Engineer: The target is a lipocalin-like domain-containing protein from Lishizhenia, possibly a single domain of it: MRALYFTLLLLFLGGCEQSKLTQLKENLSGTWEVYDNNGNLFFREKWYTQDEKFLGEGQRFKNDELVFTEHIELKKMGKELFYVVEDVNPDPTSFKVLSYSSQEFLAENENNSFPKYIHYIIAPDSIHAIVYGNGDTMRFNMHRVN

The starting design is a 68-residue minibinder: MEFDPDKDEANATVEQAAVVLRAYIAGGNKEFLPADTKEEAIEELEELFGKEEVEELQEEYPELFEEL

Computed backbone of the complex, before any changes:
Amino acid sequence: MRALYFTLLLLFLGGCEQSKLTQLKENLSGTWEVYDNNGNLFFREKWYTQDEKFLGEGQRFKNDELVFTEHIELKKMGKELFYVVEDVNPDPTSFKVLSYSSQEFLAENENNSFPKYIHYIIAPDSIHAIVYGNGDTMRFNMHRVN
Amino acid sequence: MEFDPDKDEANATVEQAAVVLRAYIAGGNKEFLPADTKEEAIEELEELFGKEEVEELQEEYPELFEEL
């Protein structure tokens, strides 16, 4: 009795462990929305990779009309990570990421009037975003739609 | 102060409106108050929080309206 064992289905998981930053980008990617008490769209934030940049777009709605757009990049420069906002001030406003994990980041700009801090806590279906400075805090719960 | 559209209690609403107005005065919040003038900012606050709450905001925090 010959048992021929072709038991080796090698799935080459060409798996290196993903970097912490790559995992953060993966978890942040998608479309996130806030609705008001009447069920109307209040805010949309989208994160995506384009041309090897990791970009964010924030949109404010009023009566279903787009009334404000900002553009964001999460940009690595050397060993440092920056949250860079455009279309709010004449020049880009950069927040230095002080710490991050695959599901959380805290960014700072001490020279900004408000906010001085941006803190994202990312779950599969929600982001708790916290912006604060000078004793004031604003909190947002965004829900994943994609 | 937490901005939560499900919270409609009057005192919490006035304190939330104060935070939003201070952030607007600081120049950092067109995503909340997409307004270019004082009159527009007051209109946006009234749409978010209601006219009665903005009137109470002005009574409790008159200095914010002077800075606006």

Where do they meet?

Analyst: Mostly on the target's strands and neighboring loops. Binder helix 2 lies against target F114, D136 and M138. The following loop rests on target F42, F43, V67, F68, M138 and F140, and its backbone hydrogen bonds to target R60. Helix 3 reaches target F42 and K62. These structures and all the outcomes are computed rather than measured, so real binding may differ.

Engineer: What does A23F do in the binder's helix 2?

Analyst: A23 sits against target F114. The variant underperforms the starting design in silico and has no reliable placement on the target. A phenylalanine ring may be too large for the space.

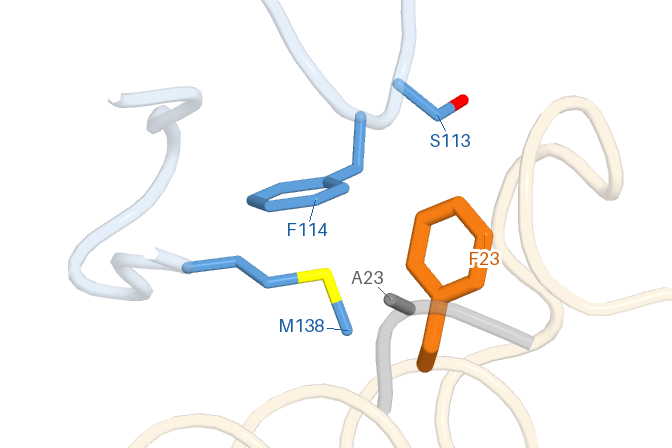
A23F near target S113, F114 and M138, with the old side chain gray, the new one orange and target residues blue. Each close-up shows one of several predicted models, with close polar atoms joined by dashes; the text counts only contacts that most of the models share.

Engineer: And D8N, in helix 1?

Analyst: D8 makes no consistent contact with the target. Replacing its acid with an amide is expected to hurt, and the binder's position becomes uncertain. The contacts don't explain why. The starting design remains the baseline.

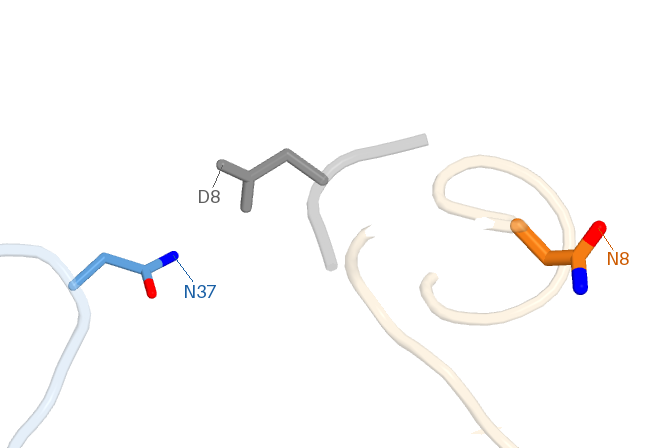
D8N near target N37, with the variant laid onto the earlier design's pose.

Engineer: What about E31A, in the loop?

Analyst: E31 touches target F43 and F68 and hydrogen bonds through its backbone to target R60, with its charge near target E70. The change is predicted to improve binding, so it joins the baseline. Alanine keeps the backbone bond and the F68 contact, and probably relieves repulsion between the glutamates.

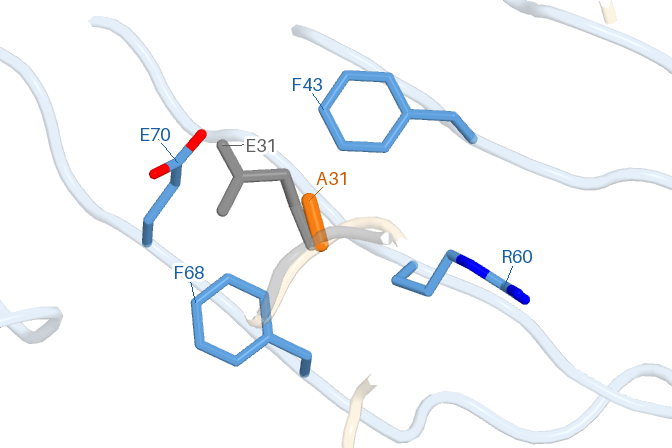
E31A with target F43, R60, F68 and E70.

Engineer: With E31A in place, how does A23F fare?

Analyst: A23 still meets target F114. Here phenylalanine is predicted to destabilize the complex severely, and no convincing bound arrangement emerges. Crowding is again a plausible cause.

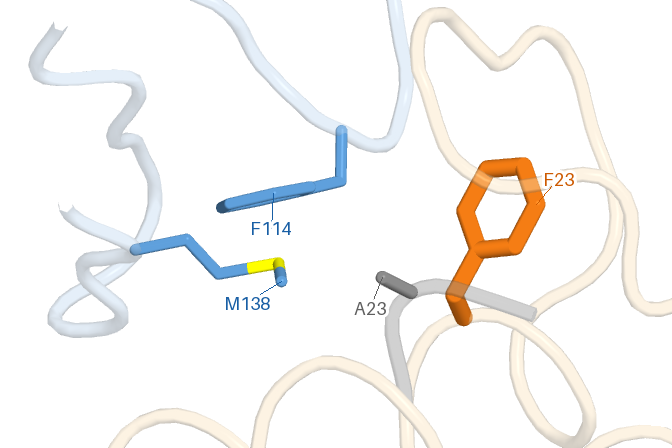
A23F beside target F114 and M138.

Engineer: What about A26V, further along that helix?

Analyst: A26 only grazes target S113 and F114. Valine underperforms in silico, leaving the binder without a well-defined position. Its branched side chain may fit poorly here or suit the helix less than alanine does.

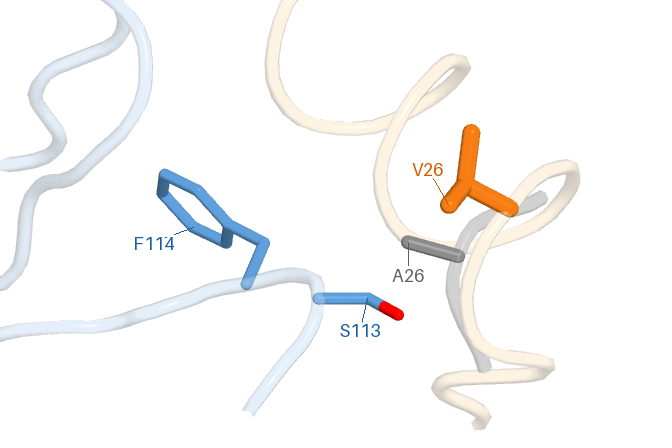
A26V beside target S113 and F114.

Engineer: What happens with R22I?

Analyst: R22, also in helix 2, forms a salt bridge with target D136. The change is expected to hurt badly, and the docking becomes uncertain. Isoleucine cannot pair with aspartate, so the binder probably loses an anchor.

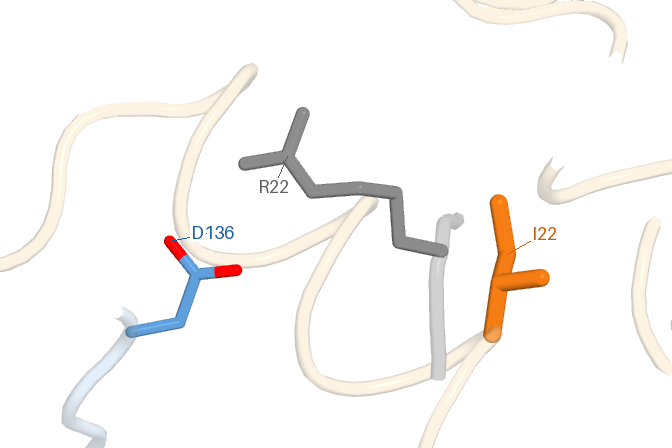
R22I opposite target D136.

Engineer: And E44H, in helix 3?

Analyst: E44 lies along target K62 and forms a salt bridge with it. Histidine is predicted to impair binding greatly, with no dependable placement. Being mostly neutral, it is probably a poor substitute for an acid facing lysine.

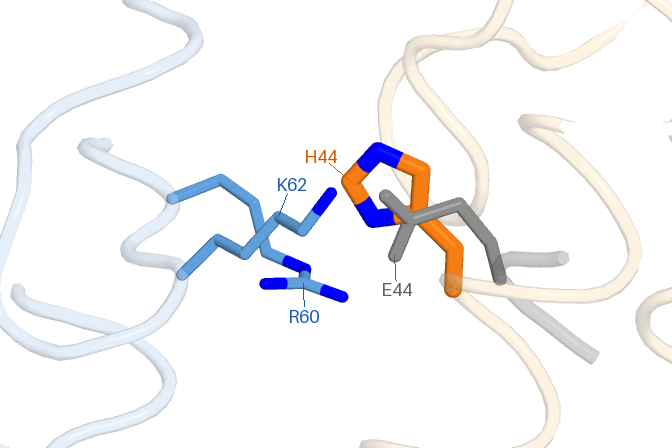
E44H with target R60 and K62.

Engineer: Back in the loop, what does P34Q do?

Analyst: P34 rests against target V67. In silico, the variant underperforms by a wide margin, and its bound geometry is unresolved. Proline offers a nonpolar surface and restricts the backbone, and flexible, polar glutamine may give up both benefits.

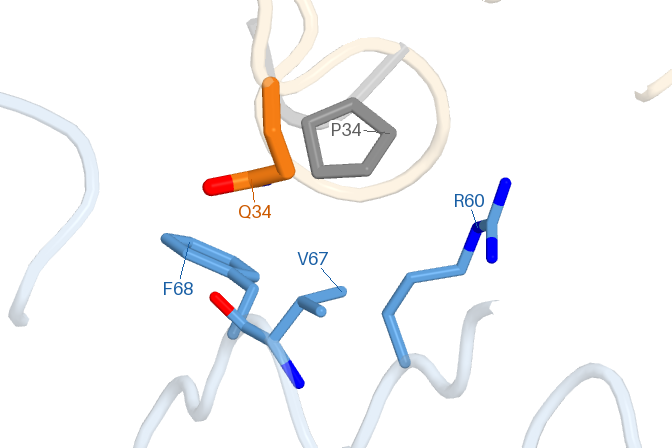
P34Q near target R60, V67 and F68.

Engineer: How does A23S compare with the baseline?

Analyst: It adds a hydroxyl to the alanine touching target F114, and that is expected to hurt. Serine still reaches F114, so the cost may come from putting a polar group against the ring, or from serine's weaker preference for helices.

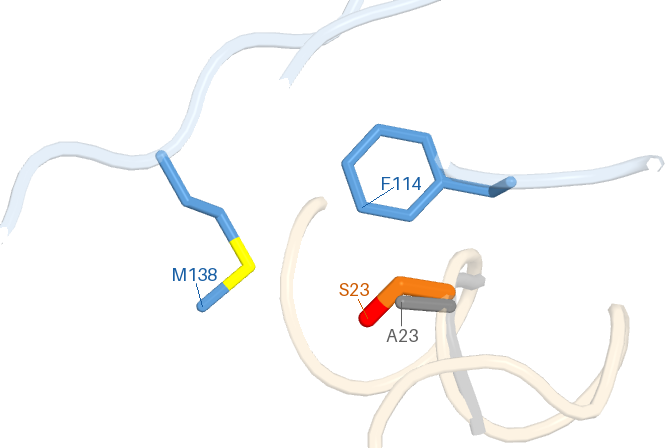
A23S beside target F114 and M138.

Engineer: What about R22K?

Analyst: This changes the arginine paired with target D136 to another positive residue. It is predicted to destabilize the complex sharply, and no clear binding mode remains. Charge alone seems insufficient: arginine's reach and its flat, hydrogen-bonding guanidinium group may matter, and neither lysine nor isoleucine offers those.

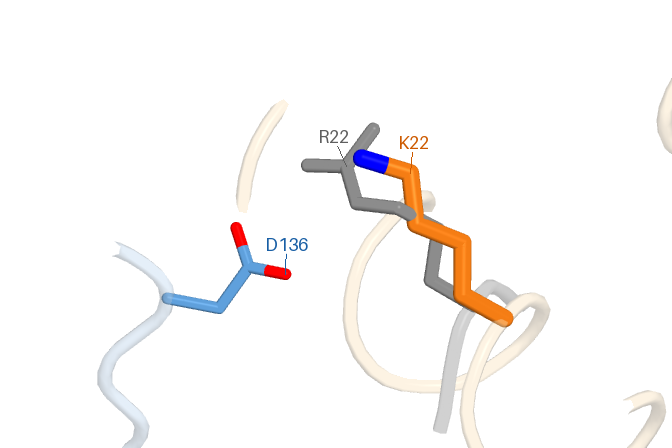
R22K opposite target D136.

Engineer: And F32L, in the loop?

Analyst: F32 nestles against target F42, M138 and F140, with a backbone hydrogen bond to target R60. The variant performs about the same in silico, and the baseline keeps F32. Leucine touches the same nonpolar residues, though the R60 bond drops out. This patch apparently accepts an aliphatic side chain too.

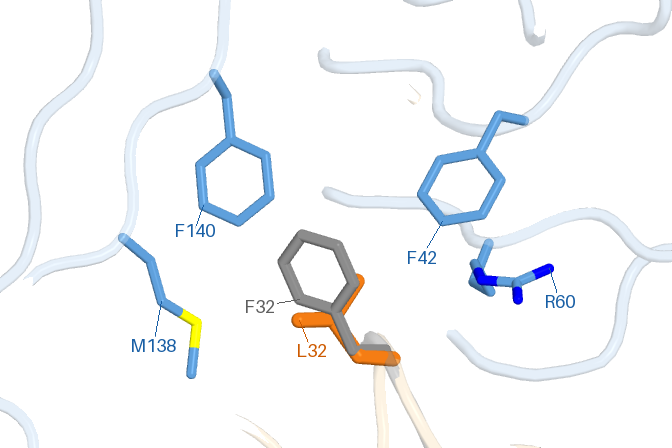
F32L among target F42, R60, M138 and F140.

Engineer: What does A23G do?

Analyst: It removes the methyl group that meets target F114. The change is predicted to impair binding severely, with no trustworthy bound position. Glycine probably sacrifices packing and loosens the helix. Taken with phenylalanine and serine, this suggests that the spot suits a small, nonpolar helix former.

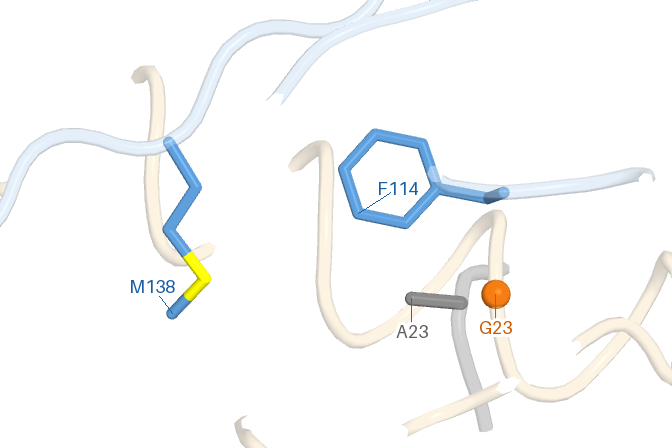
A23G beside target F114 and M138.

Engineer: How about A31S?

Analyst: A31 contacts target F68 and bonds through its backbone to target R60. Serine underperforms in silico. Both interactions persist, and binder D4 even gains a hydrogen bond to target N141, so the contacts don't account for the result. A hydroxyl may be less welcome beside the aromatic ring. The baseline still carries only E31A.

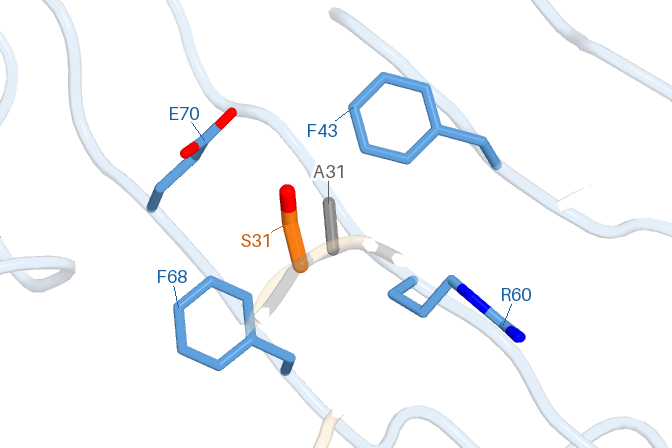
A31S with target F43, R60, F68 and E70.

Engineer: What happens with P5F, in helix 1?

Analyst: P5 has no persistent contact with the target. The change is predicted to stabilize the complex greatly, making P5F+E31A the baseline. F5 settles against target V34, D36, F42 and F140, and its backbone hydrogen bonds to that of target R139. Binder M1 gains backbone-to-backbone bonds with target G135 and T137, and binder E2 now touches T137.

The benefit probably has two sources. The ring covers a largely nonpolar patch, while removing proline frees the backbone and restores an amide hydrogen, which may let the binder's N-terminus pair with the target strand.

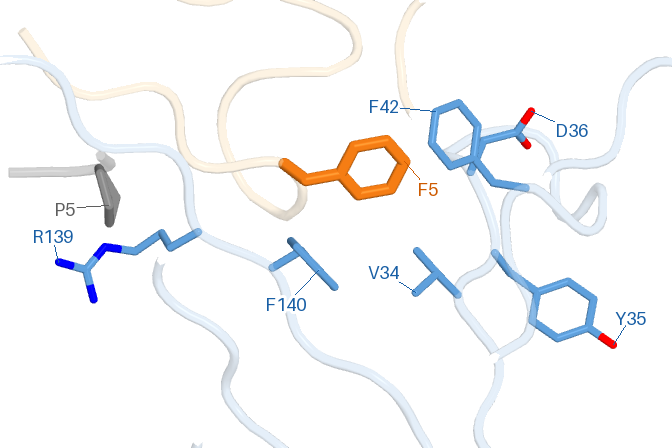
P5F with target V34, Y35, D36, F42, R139 and F140, with the old binder laid onto the new pose.

Engineer: And E9A, in the same helix?

Analyst: E9 hydrogen bonds to the backbone of target N37. The variant outperforms the baseline in silico, so P5F+E9A+E31A is carried forward. Alanine only brushes N37, and losing a bond doesn't itself explain the gain. Alanine may favor the helix, or it may be useful to shed negative charge near the target loop carrying D36.

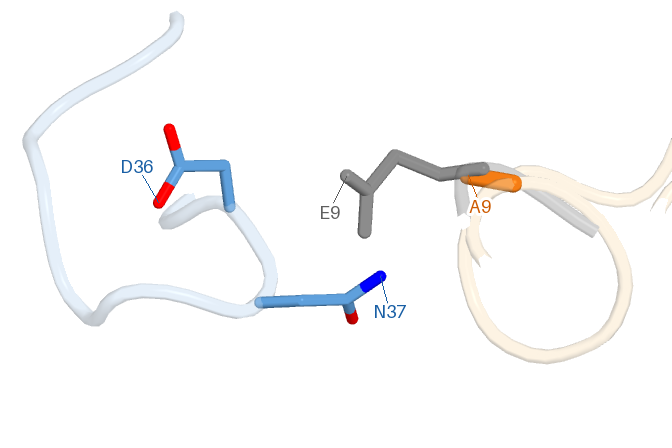
E9A near target D36 and N37.

Engineer: What does R22I do on this baseline?

Analyst: R22 still pairs with target D136. Once more, isoleucine is expected to hurt greatly, and the binder cannot be placed with any certainty. The added N-terminal contacts apparently cannot make up for that salt bridge.

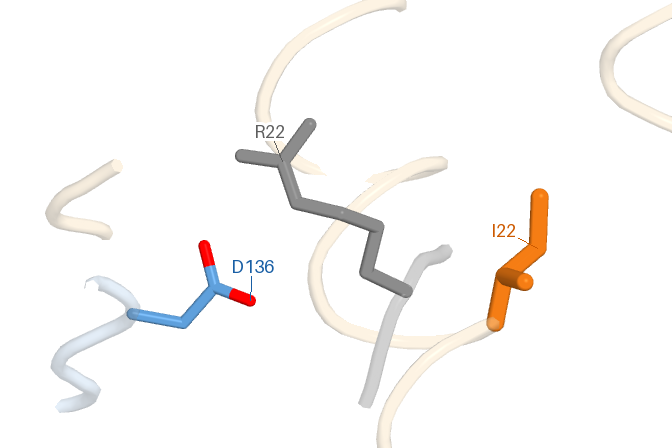
R22I facing target D136.

Engineer: And F32L in this setting?

Analyst: F32 has the same target partners, F42, M138 and F140, plus the backbone bond to R60. Predicted binding is essentially unchanged, and F32 stays. Leucine keeps all of these except M138, which binder A23 now touches, while binder D6 loses its hydrogen bond to the backbone of target N141. Again, either hydrophobic side chain seems adequate.

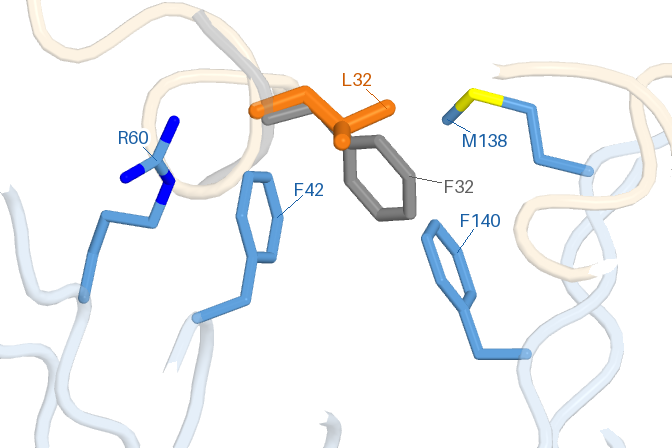
F32L with target F42, R60, M138 and F140.

Engineer: What about K30G, in the loop?

Analyst: K30 leans on target F68. Glycine is predicted to impair binding sharply, leaving no well-supported arrangement of the complex. Lysine's long hydrocarbon stem probably covers the ring, whereas glycine removes that surface and may make the loop too mobile.

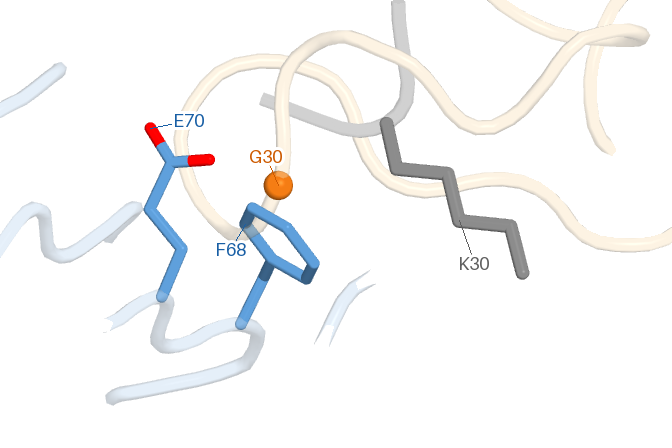
K30G near target F68 and E70, with the variant laid onto the earlier design's pose.

Engineer: Which design comes out best overall?

Analyst: P5F+E9A+E31A, which far outperforms the starting design in silico and has a confidently predicted interface. Its sequence is: MEFDFDKDAANATVEQAAVVLRAYIAGGNKAFLPADTKEEAIEELEELFGKEEVEELQEEYPELFEEL

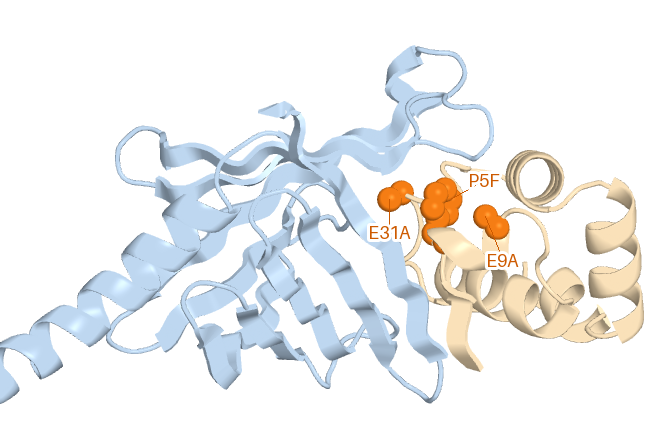
The whole final complex, with the target pale blue, the binder pale orange and the side chains of P5F+E9A+E31A as orange spheres.

Engineer: So what does this target want from a binder?

Analyst: The predictions favor an N-terminal strand paired with the target backbone at G135, T137 and R139, followed by phenylalanine rather than proline at binder position 5, covering target V34, F42 and F140. In that arrangement binder E2 forms a salt bridge with target R139, and binder D6 hydrogen bonds to target N141, though no variant tests either residue.

In helix 2, they favor arginine at 22 for target D136, and alanines at 23 and 26 beside target F114. In the loop, they favor K30 against target F68, P34 against target V67, and alanine at 31, with backbone bonding to target R60. Position 32 takes either phenylalanine or leucine over target F42 and F140. In helix 3, E44 and the untested E47 supply acids for target K62. Alanine is also preferred to glutamate at binder position 9, for less certain reasons.

The predictions argue against bulk or a hydroxyl at binder position 23, valine at 26, glycine at 23 or 30, glutamine at 34, and an acid or serine at 31. They also discourage giving up the salt bridges of R22 and E44, even for lysine at 22, and they favor keeping D8 over asparagine, although it has no steady partner on the target.